Engineer: The target is a MaoC-like domain-containing protein: MPRMRYAEDLTVGTVFELGERQLSAEEIVAFARDWDPQPFHVDPAFAEQTDFGGLIASGVQTIAVAQRLLFDAFFAGTAVIAGVAVDGLRMRRPVRPSTIITGRAEIDEQRLDDDGRGLIGFTVKLVDQDGDTLMTHRTTMLVSRRPTAAYT

The starting nanobody, numbered sequentially along its chain, is: QVQLVESGGGVVQAGGSLRLSCAASGSFSRIYAMAWYRQAPGNVRRLVAAISGSGRLTNYEDSVRGRFTISRDNAENTVSLQMNSLKPEDTAIYYCNVYYWDIDSDARRKSWGQGTQVTVSS

Analyst: Every structure and binding effect discussed here is computed rather than measured.

Engineer: The first step is R108Y in the binder's CDR3. The arginine forms a salt bridge with target E17 and hydrogen bonds to T102 and the G103 backbone. Would this edit mature affinity?

Analyst: No, it erodes predicted affinity severely. The variant has no reliable placement on the target, possibly because a neutral ring cannot reproduce arginine's polar network.

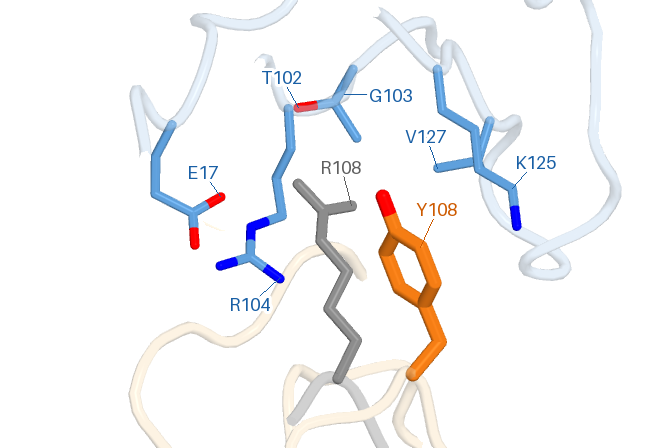
R108Y near target E17, T102 and G103, with the old side chain gray, the new one orange and target residues blue. Here and below, any dashes link polar atoms that lie close in one sampled model; the text goes by what most predictions agree on, which may be fewer bonds.

Engineer: Next, R108P replaces that same arginine, while G53M changes a CDR2 glycine that grazes target E20. Is the pair an upgrade?

Analyst: No, a large predicted downgrade. The binder shifts, and although M53's backbone hydrogen bonds to E20, P108 makes no lasting contact. Losing arginine's bonds or constraining the loop with proline could be responsible, but neither edit is isolated.

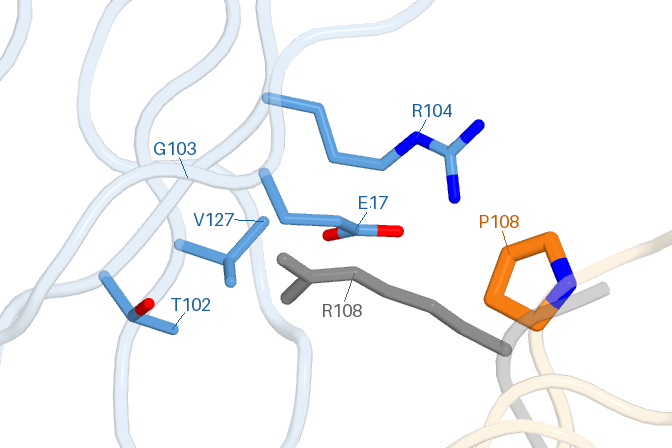
R108P near target E17, T102 and G103.

Engineer: S54 in CDR2 hydrogen bonds to target E20 through both backbone and side chain. Before I order S54G, does it hurt binding?

Analyst: Yes, predicted binding suffers badly, and no convincing complex forms. Glycine removes the hydroxyl and adds flexibility, which probably loosens the loop's hold on the carboxylate.

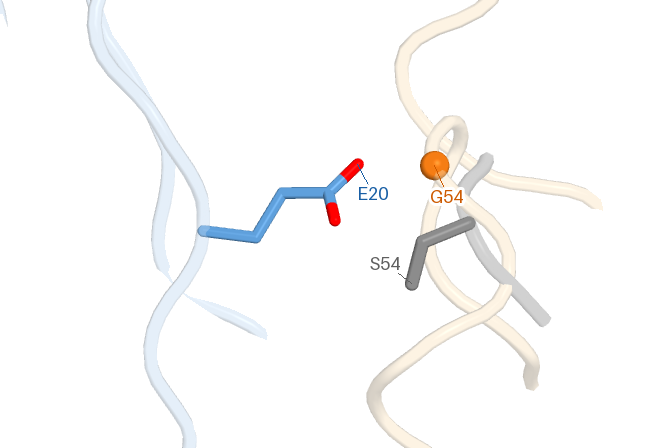
S54G beside target E20.

Engineer: N59 in CDR2 hydrogen bonds to the backbone of target S98 and rests against S98 and I100. How does N59D fare against the current lead?

Analyst: It is predicted to fare far worse, with its position left uncertain. Asparagine's amide can donate a hydrogen bond to a backbone carbonyl, whereas aspartate cannot. Its charge may also suit this acidic surface poorly.

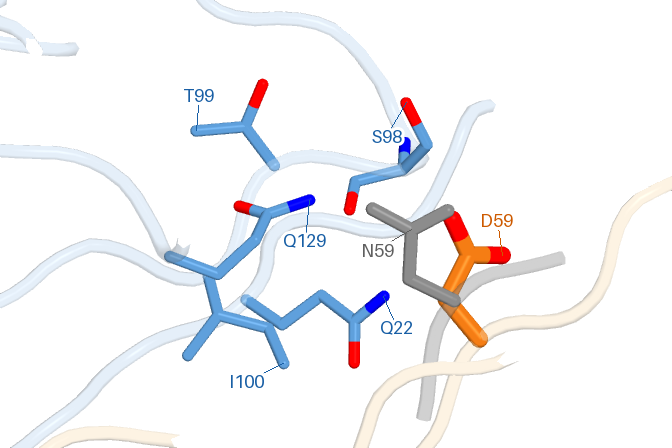
N59D near target Q22, S98 and I100.

Engineer: Now G53A comes with Y99A. The glycine brushes target E20, and Y99 in CDR3 lies against target V127 and G131. Would this count as affinity maturation?

Analyst: No, modelled affinity falls. A53 gains a backbone hydrogen bond to E20, and A99 touches target D130. Elsewhere, binder Y32 and R108 give up target E17 and meet V127 and D132, respectively. That rearrangement may be the cost, though I cannot assign it to either edit.

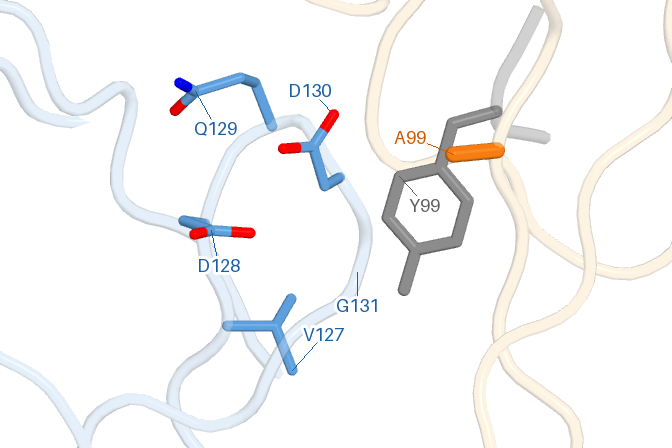
Y99A near target V127, D130 and G131.

Engineer: Back to binder R108 and its bonds to target E17, T102 and G103. Is R108F an upgrade?

Analyst: No, a steep downgrade in the predictions, with no dependable binding geometry. Phenylalanine's side chain offers neither charge nor hydrogen bonds, so it presumably cannot take over arginine's role here.

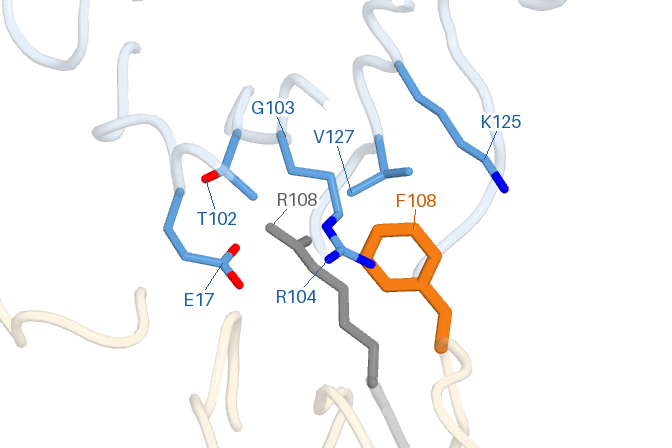
R108F near target E17, T102 and G103.

Engineer: Y99S shrinks the CDR3 residue that covers target V127 and G131. Before it goes on the order sheet, does it hurt binding?

Analyst: No, it is actually predicted to help, and this variant becomes the current lead. S99 only skims target Q129, D130 and G131. Binder R30 gains contact with target E17 and a hydrogen bond to T102, while binder S52 trades packing against I100 for E20. However, E17 loses its salt bridge to R108 and its packing with Y32. Serine's own contacts don't explain the gain, which may come from the interface resettling.

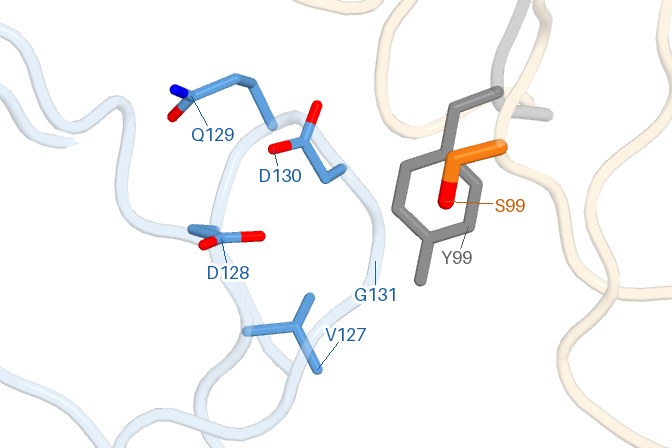
Y99S near target V127, Q129, D130 and G131.

Engineer: With S99 carried forward, I103S changes a CDR3 residue that has no stable target contact. How does it compare with the current lead?

Analyst: It is expected to fare about equally, so I103 stays. Serine makes no stable contact either, although binder S52 regains target I100. This side chain probably contributes little to the interface.

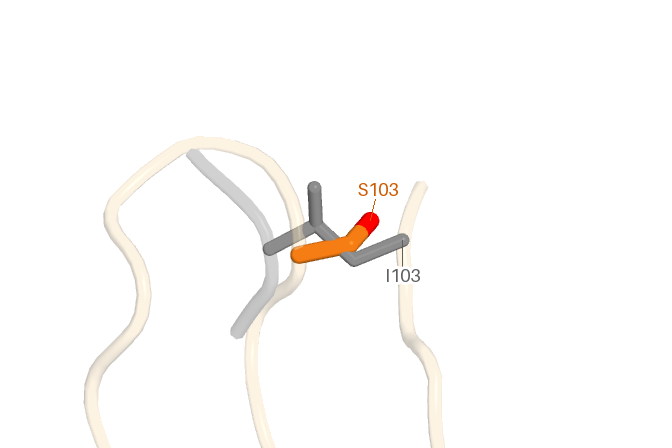
I103S, with no target residue close enough to draw.

Engineer: The next step pairs S29K with R108V. S29 in CDR1 grazes target E17, while R108 now leans on target V127, near the like-charged K125. Would the pair mature affinity?

Analyst: No, computed affinity erodes. K29 has no steady partner, and V108 touches target G131. Binder S99 adds a hydrogen bond to the target's Q129 backbone, and binder W101 reaches V15 and E17. Valine may be too short to replace arginine's packing, but the lysine could also be responsible.

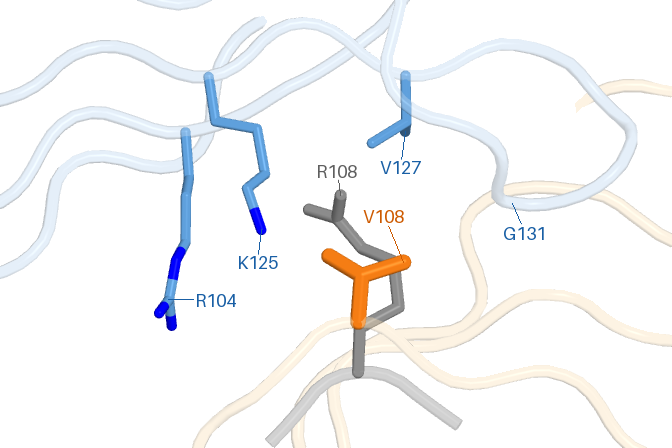
R108V near target K125, V127 and G131.

Engineer: Y32 in CDR1 hydrogen bonds to target E17 and lies against T102, and A50 in CDR2 touches target Q129. Is Y32G with A50Y an upgrade?

Analyst: No, a major predicted downgrade, leaving no trustworthy complex. Glycine removes both ring and hydroxyl, while a tyrosine at 50 might crowd Q129. Either could be enough.

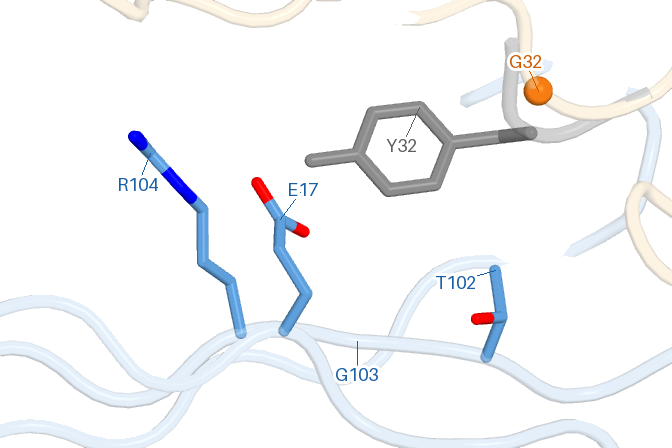
Y32G laid onto the earlier design's pose, near target E17 and T102.

Engineer: In CDR2, the G53 backbone now hydrogen bonds to target E20, and L57 nestles against E20, R21, Q22 and I100. Before I order G53A with L57F, does it hurt binding?

Analyst: Yes, modelled binding suffers greatly, and the binder finds no clear placement. Both edits add bulk to a closely fitted loop, so crowding is plausible, though their effects aren't separated.

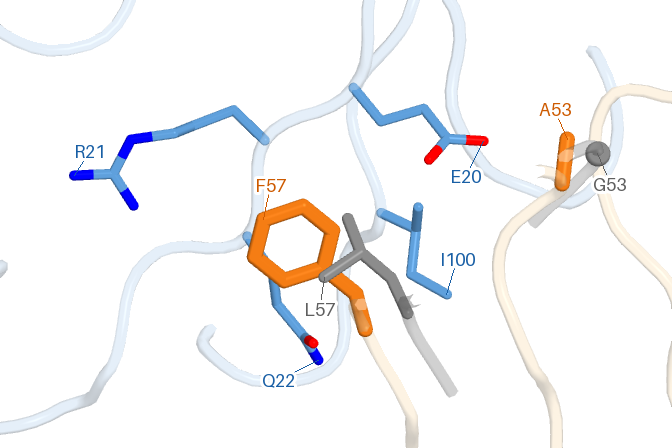
L57F and G53A near target E20, R21, Q22 and I100.

Engineer: R56 in CDR2 forms a salt bridge with target E20, and D106 in CDR3 lightly touches target R104. Briefly, how does R56S with D106Y fare against the current lead?

Analyst: Far worse, by prediction, with no settled arrangement to inspect. Serine cannot balance E20's charge, which is one likely cost. Replacing an acid near R104 with a bulky ring may be another.

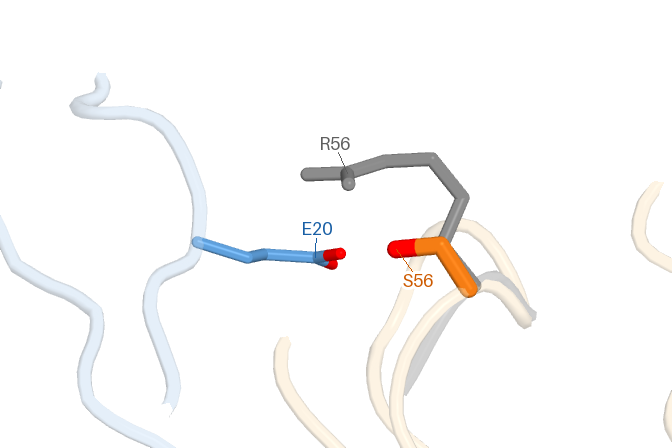
R56S laid onto the earlier design's pose, beside target E20.

Engineer: Now take I103S with R108Y. Binder I103 lacks a steady contact, and R108 sits against target V127 near K125. Would this be affinity maturing?

Analyst: No, expected affinity drops sharply, and the binding geometry is unresolved. Since I103S alone is about neutral, the tyrosine is the likelier cause, although no contacts are available to show why.

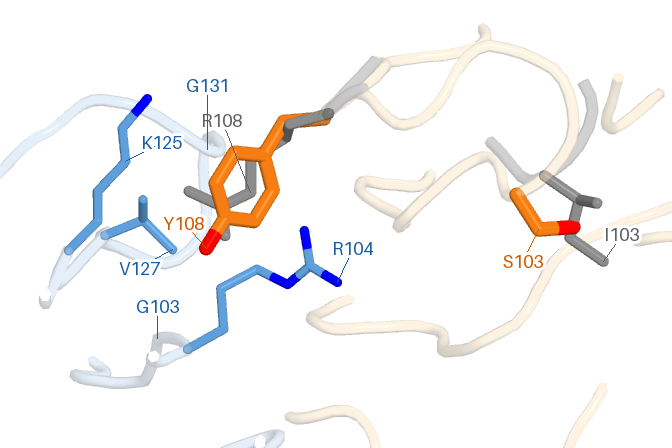
R108Y and I103S, with target R104, K125 and V127.

Engineer: This step combines S99F with R108Y. Binder S99 skims target Q129, D130 and G131, and R108 again rests on V127 near K125. Is it an upgrade?

Analyst: Yes, a predicted upgrade, and both edits enter the current lead. F99 covers target V127 and G131, while Y108 lies along R104, K125 and V127. Binder Y32 and S52 regain packing against target E17 and I100, respectively, though binder K110 loses a salt bridge to D132.

The rings plausibly form a joint nonpolar surface over V127, with the repulsion near K125 gone. Context matters, because Y108 does very poorly in the variants with tyrosine or serine at 99. This design differs from the first step's variant only by the hydroxyl at 99, and the contacts don't explain why that matters so much.

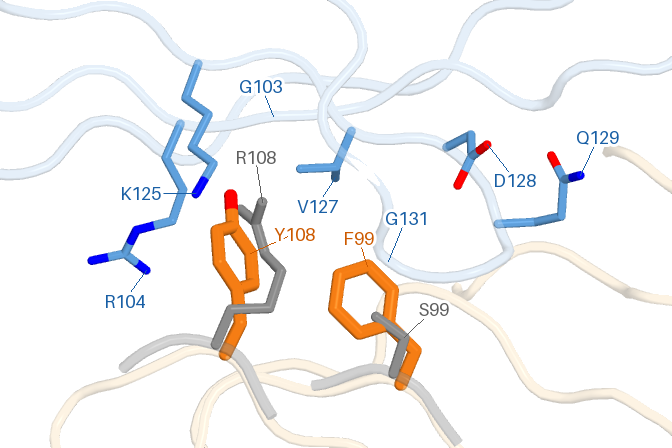
R108Y and S99F near target R104, K125, V127 and G131.

Engineer: F99G removes the binder ring lying on target V127 and G131. Before I order it, does it hurt binding?

Analyst: Yes, predicted binding suffers heavily, and no credible complex emerges. Glycine probably leaves a gap over V127 and may deprive Y108 of support, so F99 stays.

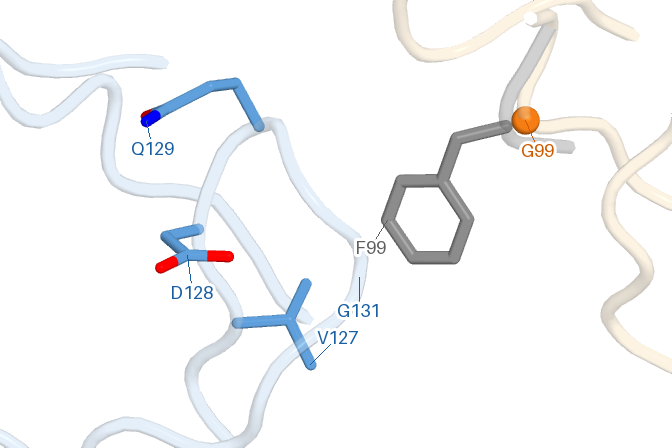
F99G laid onto the earlier design's pose, near target V127 and G131.

Engineer: Which design is best overall?

Analyst: The one carrying Y99F and R108Y relative to the start. It has a confidently modelled interface and is predicted to bind far better than the starting nanobody: QVQLVESGGGVVQAGGSLRLSCAASGSFSRIYAMAWYRQAPGNVRRLVAAISGSGRLTNYEDSVRGRFTISRDNAENTVSLQMNSLKPEDTAIYYCNVFYWDIDSDAYRKSWGQGTQVTVSS

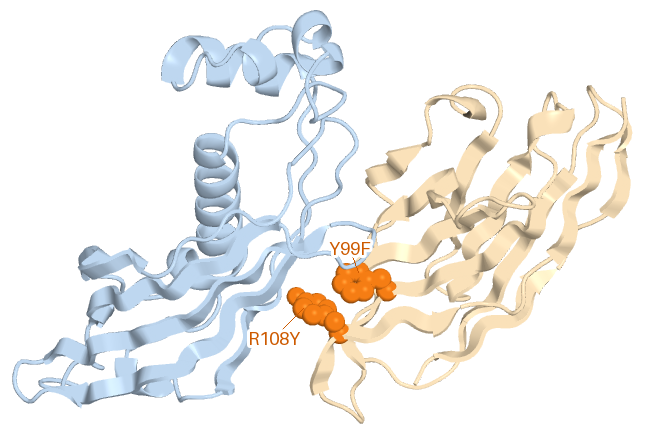
The whole final complex, with the target pale blue, the binder pale orange and the changed side chains, F99 and Y108, as orange spheres.

Engineer: What does this target want from a binder?

Analyst: The predictions favor a CDR2 that surrounds target E20 with hydrogen bond donors and positive charge, using serines at 52 and 54, the G53 backbone and R56. Alongside, binder L57 supplies aliphatic packing, T58 bonds to target Q22, and the neutral amide of N59 meets target S98.

In CDR1, R30 and Y32 offer charge and hydrogen bonds to target E17. Binder A33 and A50 fit against target Q129, Y37 and K110 bond to target D130, and W101 rests on target R104, though none of these is tested individually.

In CDR3, the predictions favor phenylalanine at 99 together with tyrosine at 108, covering target V127. Choose those positions as a pair, since serine at 99 beats tyrosine beside R108, and every R108 replacement tried without F99 loses ground. They disfavor glycine at 54, glycine at 99 beside Y108, and an acid at 59. With less certainty, because the edits come in pairs, they also discourage stripping Y32 or R56 and adding bulk at 50, 53 or 57.